Q: The target is a site-specific integrase from Alphaproteobacteria: MLIDRQGHRKYLTPNERRAFIVAAASTPSEVETFALILAHTGVRISEALAITPMRIDLAAQTLVVECLKKRRRGVFRAIPLSEALLDRLEATHHLREMRADAQQRNIRLWGWSRTTAWSRIKEIMAAAGIQPEVRKPKALRHAFGIHGTIVGVSLTLIARWLGHADITTTAIYTEAFGPEERSFAERMWG

The starting minibinder is: HLTLEEARQLLLAQLRAHIPAGMDDPQYVMKLAIIFEEAEEATTTEEIDDLFWEMDQSVEEHRQ

The two are predicted to dock like this:
């Protein structure tokens, strides 16, 4: 568990993450879909607020995310979305209708300020019984990364979903000549 | 006395150096990745100092 200098956890426990998702179900549908996007994909709040219908590929069942940091603009990553979440996104936001209209396909799904978005996420955290010292904007994102390691998702894939290009690139390429690289390459030979 | 950017770069370099070969401890690597991300976004030298402390604690815990 990662603890800051004041003794506070920097991310949700697995139980807290589950409680957050349960608490999100009692919010208005557009608040629920926003919360589920954060919990299931680990994206930053600012990245989630930039999502438009064109960033959700219904056929591939993926969310396409652009890095919004200045020196990483134009870098994209794709993160799988569950069928259940896609169904809720469609029911709440009418993605197919918006994508079909040239004037709507690039309108953000959530027209909130970052402050409003964070406030709504904090309310869900409070309803889930998460302690105030853990209620940080990136607590869900960090919990996503840690949860991935607990459930056995490869670190390379988790880092790609989180957009950790610097540390992932260094770790992967430095160790890419090891057994893990050969194991992945073998998948291309069969 | 290091500037903010100098302190950040020193921390990032040390975090990279602590990544274990073979990725044998994914949770440890993910903890280092969290500290790395926060170091990239830190706006004060005090934040960087606190992240150095977090890195040192994580390294010590991993050795045990």
């Amino acid at each position: 568990m990662l603890i800051d200098r004041q003794g506070h956890r920097k991310y949700l426990t697995p139980n807290e993450r589950r409680a957050f998702i349960v608490a999100a179900a009692s919010t208005p549908s557009e608040v629920e879909t926003f919360a589920l996007i954060l919990a299931h994909t680990g994206v930053r709040i600012s990245e989630a607020l930039a999502i438009t219908p064109m960033r959700i590929d219904l056929a591939a069942q993926t969310l396409v995310v652009e890095c919004l940091k200045k020196r990483r603009r134009g870098v994209f990553r794709a993160i799988p979305l569950s069928e259940a979440l896609l169904d809720r996104l469609e029911a709440t936001h009418h993605l197919r209708e918006m994508r079909a209209d040239a004037q709507q396909r690039n309108i953000r799904l959530w027209g909130w300020s970052r402050t409003t978005a964070w406030s709504r996420i904090k309310e869900i955290m409070a309803a889930a019984g998460i302690q105030p010292e853990v209620r940080k904007p990136k607590a869900l994102r960090h919990a996503f990364g840690i949860h991935g390691t607990i459930v056995g998702v490869s670190l390379t894939l988790i880092a790609r979903w989180l957009g950790h290009a610097d540390i992932t690139t260094t770790a992967i390429y430095t160790e890419a000549f090891g057994p893990e690289e050969r194991s992945f390459a073998e998948r291309m030979w069969g | 006395h290091l500037t903010l950017e100098e302190a950040r770069q020193l921390l990032l370099a040390q975090l990279r150096a602590h990544i274990p070969a073979g990725m044998d401890d994914p949770q440890y690597v993910m903890k280092l990745a969290i500290i790395f991300e926060e170091a990239e976004e830190a706006t004060t030298t005090e934040e960087i100092d606190d992240l150095f402390w977090e890195m040192d604690q994580s390294v010590e815990e991993h050795r045990q």

A: Every structure and outcome here is a prediction, with no measurement behind it.

Q: The binder's Ala33 rests against target Ile167, while its Glu37 forms salt bridges with target Arg44, Lys138 and Arg141 and hydrogen-bonds to His164. Would alanine 33 to asparagine with glutamate 37 to asparagine strengthen the grip?

A: No, the predicted grip is far weaker, and no reliable pose emerges. Removing an acid from a basic cluster is a plausible cause, though either replacement could contribute.

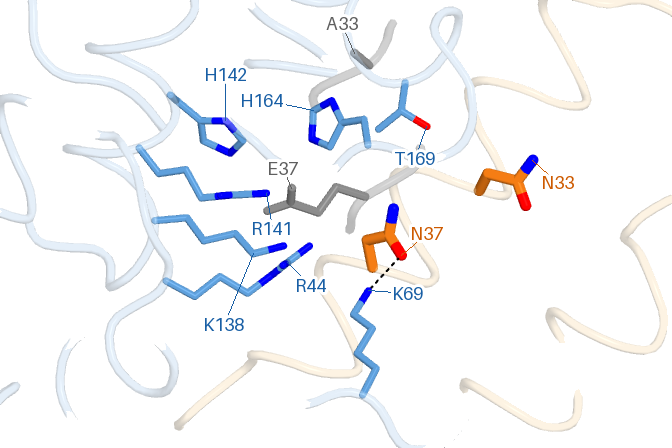
Asparagines at binder positions 33 and 37 near target Arg44, Lys138 and Arg141, with old side chains gray, new ones orange and target residues blue. Throughout, dashed lines are the polar contacts of just the one model drawn; the text goes by what most predictions agree on, which may be fewer bonds.

Q: Binder Arg16 grazes target Asp166 and Thr170, and binder Ile19 leans on target Ile167. Should arginine 16 to tyrosine with isoleucine 19 to lysine keep, gain or lose binding?

A: It is likely to lose binding. Tyr16 meets target Ala171, Lys19 meets target Ile172, and binder Ala33 trades target Ile167 for Tyr173. The new partners apparently suit the binder less well.

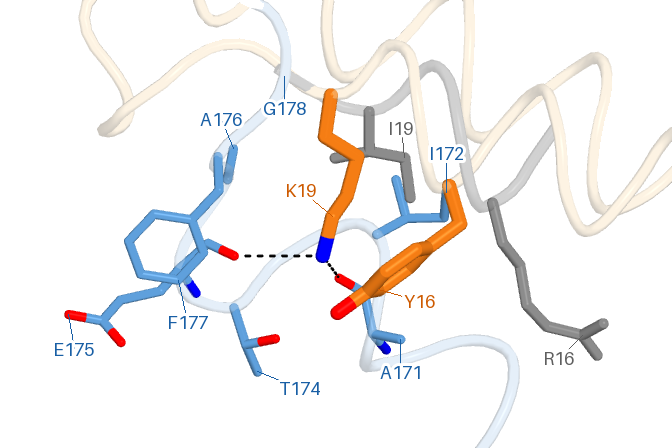
Arginine 16 to tyrosine and isoleucine 19 to lysine, beside target Ala171 and Ile172.

Q: Binder Leu32 has no lasting target contact, and binder Glu41 pairs with target Arg44 and Lys138. Up, down or flat after leucine 32 to glutamate with glutamate 41 to glutamine?

A: Sharply down in the prediction, with no trustworthy pose. Glutamine cannot form those salt bridges, and a charge replacing Leu32 might unsettle the binder's fold.

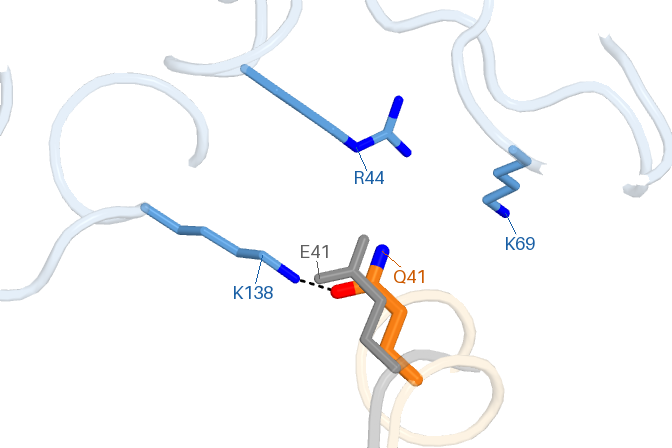
Glutamate 41 to glutamine, near target Arg44, Lys69 and Lys138.

Q: Is glutamate 37 to glutamine alone, at the acid facing target Arg44, Lys138 and Arg141, going to bind worse?

A: Yes, it is predicted to be worse, and its placement is uncertain. Glutamine keeps roughly the size and can still hydrogen-bond, so the charge is probably what matters.

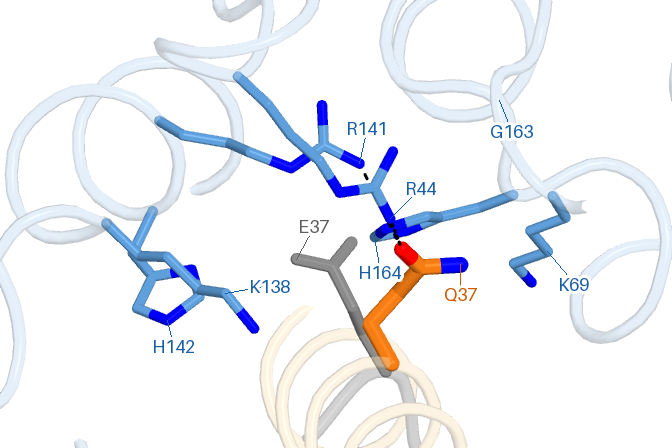
Glutamate 37 to glutamine, among target Arg44, Lys138, Arg141 and His164.

Q: Binder Ile35 touches target Leu2, and binder Glu54 lies against target Asp4 and pairs with Lys10. Would isoleucine 35 to valine with glutamate 54 to isoleucine tighten the hold?

A: No, predicted binding stays roughly where it was, and the mutant is not kept. Val35 still reaches target Leu2, and Ile54 covers target Leu2, Asp4 and Lys10. That packing may offset the lost salt bridges to Lys10, from both position 54 and binder Glu38, which turns to target Lys138.

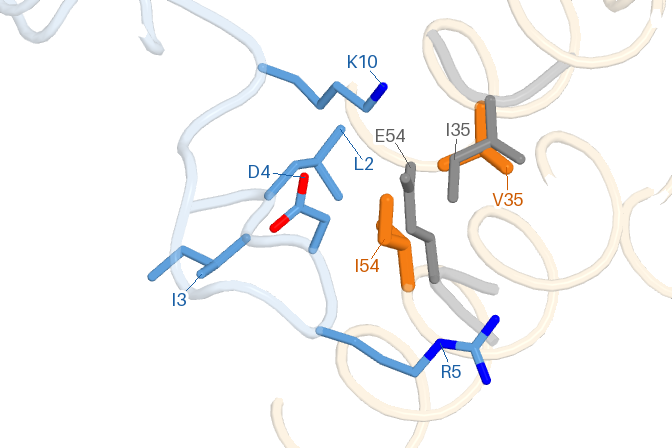
Isoleucine 35 to valine and glutamate 54 to isoleucine, by target Leu2, Asp4 and Lys10.

Q: Binder Ile34 nestles among target Leu2, Tyr11, His142 and Ile146, and binder Phe36 covers target Asp166 and Ile167. What is expected of isoleucine 34 to leucine with phenylalanine 36 to tryptophan?

A: A loss of binding. Leu34 misses target Tyr11, while Trp36 moves to target Thr168, Thr169 and Ile172, hydrogen-bonding to the Thr168 backbone. Binder Ile19 and Ala33 also leave target Ile167, so the new contacts may not repay the old.

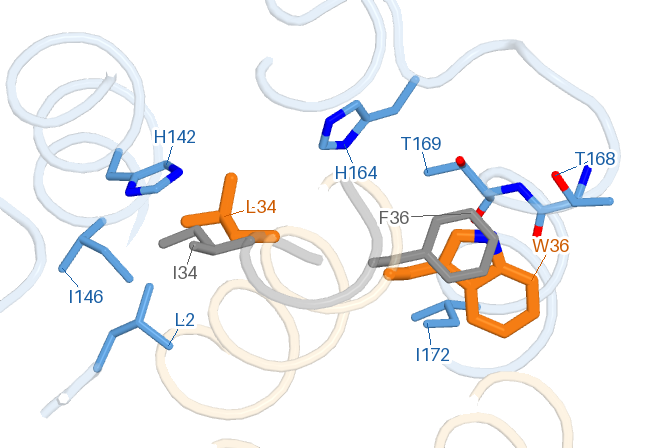
Isoleucine 34 to leucine and phenylalanine 36 to tryptophan, with target His142, Ile146 and Thr168.

Q: Binder Trp53 lies against target Asp4 and Arg5. Which way does binding go after tryptophan 53 to glutamate?

A: Steeply down by prediction, leaving no dependable pose. Glutamate could in principle pair with target Arg5, but it lacks the broad ring and may repel Asp4.

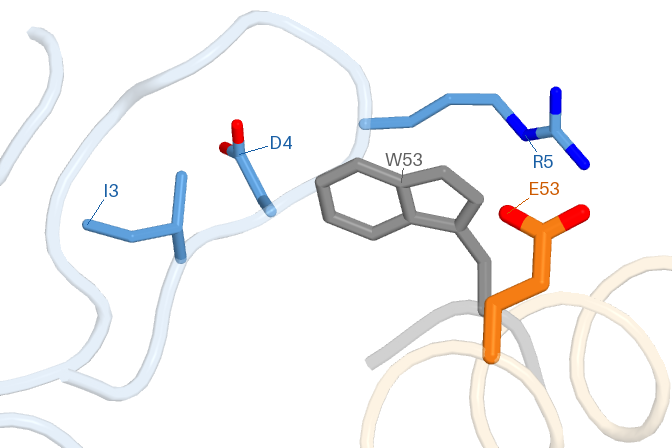
Tryptophan 53 to glutamate, near target Ile3, Asp4 and Arg5.

Q: Binder Met30 fits among target Gly145, Ile146, Thr149, Ile158 and Leu162, and binder Glu37 holds the basic cluster. Does methionine 30 to alanine with glutamate 37 to glutamine bind worse?

A: Yes, far worse as modelled, without a credible pose. The drop exceeds that for Gln37 alone, suggesting that alanine leaves a largely hydrophobic pocket unfilled.

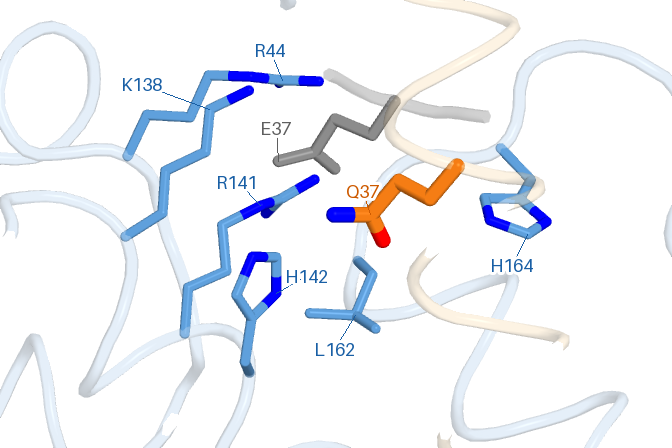
Glutamate 37 to glutamine, with target Arg44, Lys138 and Arg141.

Q: Binder Gln27 skims target Ile146, Thr149 and Ile150, and binder Ala33 touches target Ile167. Would glutamine 27 to valine with alanine 33 to methionine strengthen binding?

A: Yes, predicted binding strengthens, and this becomes the working design. Val27 stays peripheral, Met33 reaches target Ala159 and Thr168, and binder Glu37 settles against target His164, although binder Met30 loses target Ile158. Added nonpolar surface may help, but neither replacement can take sole credit.

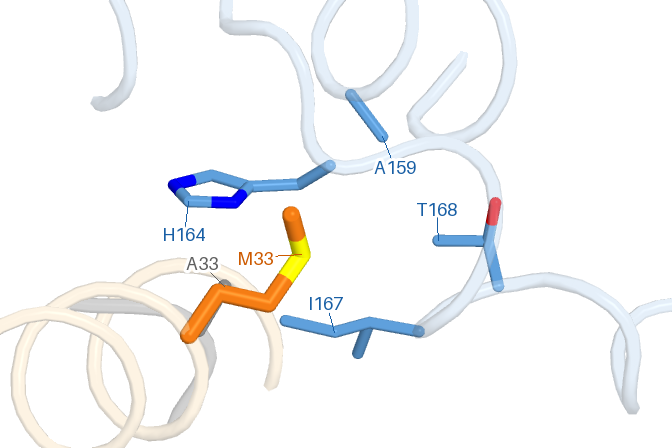
Alanine 33 to methionine, among target Ala159, His164, Ile167 and Thr168.

Q: Binder Asp50 pairs with target Arg5, and binder Glu54 contacts target Asp4 and Lys10. Is aspartate 50 to glutamate with glutamate 54 to aspartate expected to keep, gain or lose binding?

A: To lose it. Both salt bridges survive, but the shorter Asp54 no longer packs against target Asp4 and Lys10. Reach may matter more than charge here, which would fit the earlier Ile54 mutant.

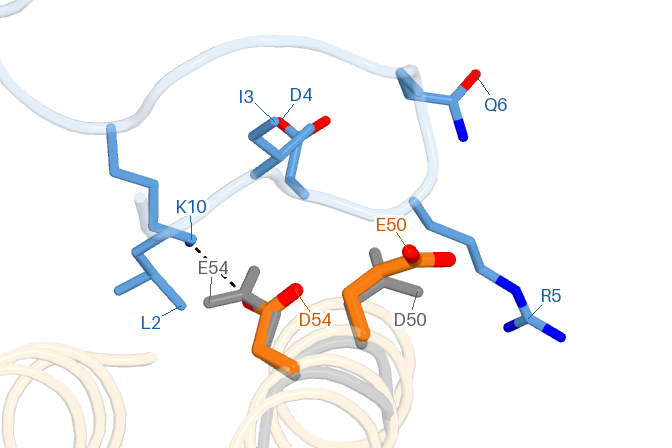
Aspartate 50 to glutamate and glutamate 54 to aspartate, facing target Asp4, Arg5 and Lys10.

Q: Binder Trp53 and Glu54 together cover target Asp4, Arg5 and Lys10. Up, down or flat for tryptophan 53 to glutamine with glutamate 54 to asparagine?

A: Far down, as computed, with no settled pose. Both mutants lacking Trp53 fare badly, which points toward the ring, though Asn54 may add to the loss.

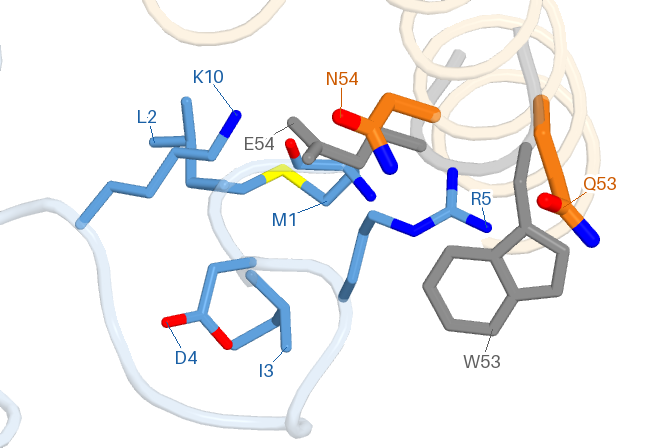
Tryptophan 53 to glutamine and glutamate 54 to asparagine, near target Asp4, Arg5 and Lys10.

Q: Binder His18 makes no consistent target contact. Will histidine 18 to asparagine bind worse?

A: No, better in the prediction, and the working design adopts it. Asn18 also stays clear of the target. Binder Met30 regains target Ile158, but the contacts do not show why.

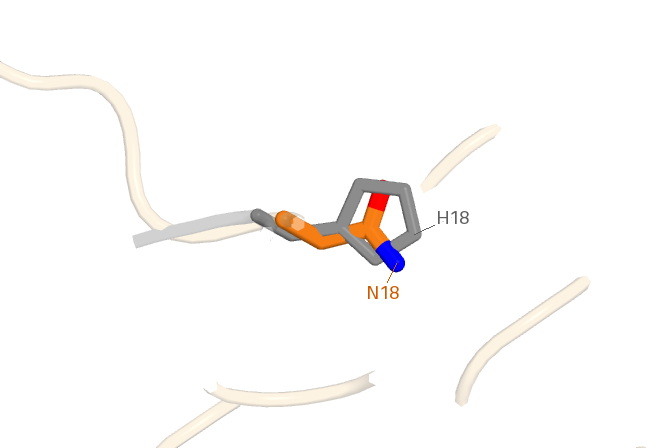
Histidine 18 to asparagine, with no target residue close enough to draw.

Q: Binder Pro20 has no regular target partner, and binder Ser58 just brushes target Leu2. Would proline 20 to asparagine with serine 58 to threonine improve the grip?

A: Yes, the modelled grip improves, and both are carried forward. Asn20 grazes target Thr168 and Thr169, and Thr58 still only brushes target Leu2. Such light contacts leave the gain unexplained.

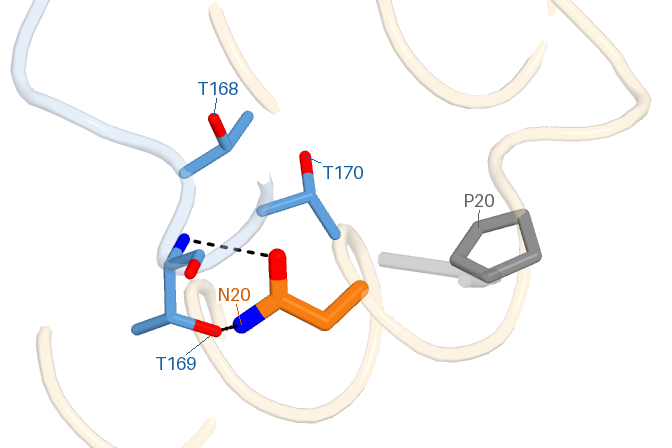
Proline 20 to asparagine near target Thr168, Thr169 and Thr170, with the old binder laid onto the new pose.

Q: Binder Met30 fills its pocket, and binder Asp49 hardly reaches target Arg5. What is the outlook for methionine 30 to tryptophan with aspartate 49 to tryptophan?

A: A large predicted loss. Trp30 gains target Leu155 and Ala159 but loses Thr149, Trp49 stays marginal, and binder Trp53 slips off target Asp4. The rigid ring may fit the pocket poorly, though Trp49 could share the blame.

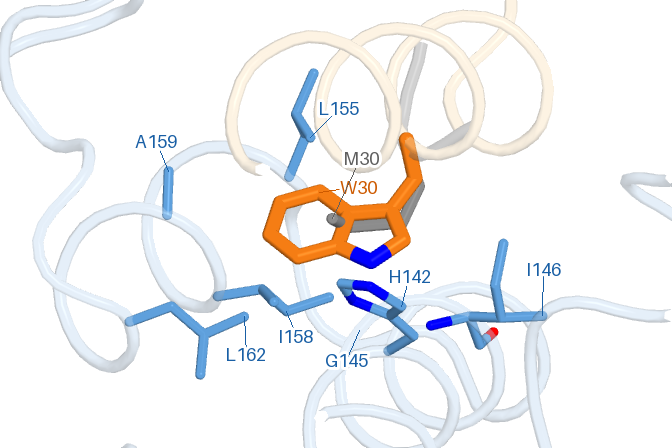
Methionine 30 to tryptophan, among target Ile146, Leu155, Ile158 and Leu162.

Q: Binder Arg16 now skims target Ile167, and binder Met30 reaches target Ile158 and Leu162. Where does binding go after arginine 16 to glutamine with methionine 30 to glutamine?

A: Down, by prediction. Gln16 remains at the fringe, while Gln30 keeps target Gly145, Ile146 and Thr149 but loses Ile158 and Leu162. A polar amide probably suits those greasy residues poorly, although Gln16 may contribute.

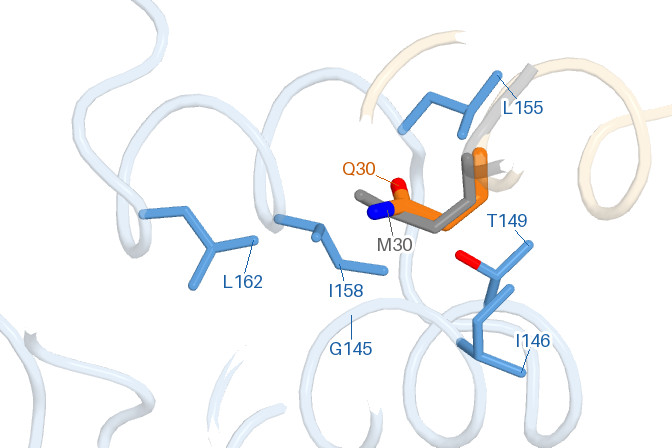
Methionine 30 to glutamine, with target Ile146, Thr149, Ile158 and Leu162.

Q: Binder Asn20 grazes target Thr168 and Thr169, and binder Glu37 bridges target Arg44, Lys138 and Arg141. Is asparagine 20 to alanine with glutamate 37 to arginine going to bind worse?

A: Yes, much worse in the prediction. Ala20 scarcely touches the target. Arg37 pairs with target Asp166 and hydrogen-bonds to the Gly163 backbone, but gives up the original salt bridges and sits near target Arg44 and Arg72, where like charges probably repel.

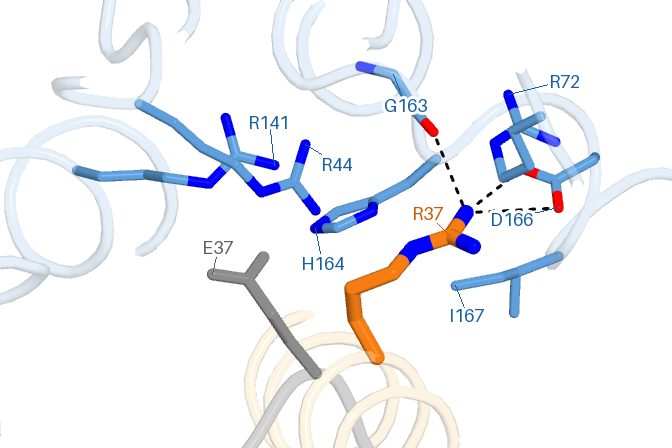
Glutamate 37 to arginine, near target Arg44, Arg72, Gly163 and Asp166.

Q: Which design is best overall?

A: The one carrying Asn18, Asn20, Val27, Met33 and Thr58, predicted to bind far better than the start, with a confidently modelled interface: HLTLEEARQLLLAQLRANINAGMDDPVYVMKLMIIFEEAEEATTTEEIDDLFWEMDQTVEEHRQ

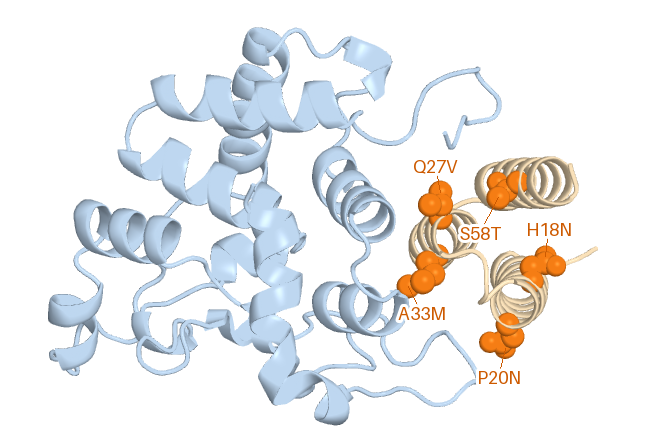
The final complex, with the target pale blue, the binder pale orange and side chains that differ from the start as orange spheres.

Q: What does this target want from a binder?

A: The predictions favor acids on the binder's second helix: Glu37 against target Arg44, Lys138 and Arg141, with Glu41 alongside. They favor flexible, nonpolar Met30 in the pocket formed by target Ile146, Ile158 and Leu162, Ile34 by target Tyr11 and His142, and Met33 and Phe36 over target Ile167. On the third helix, they favor the broad ring of Trp53 against target Asp4 and Arg5, with enough reach at position 54 to pack against target Lys10.

They disfavor neutralizing binder Glu37 or losing Trp53, each supported by a single replacement. Paired replacements also argue against a positive charge at 37, a neutral residue at 41, and a tiny, polar or bulky one at 30.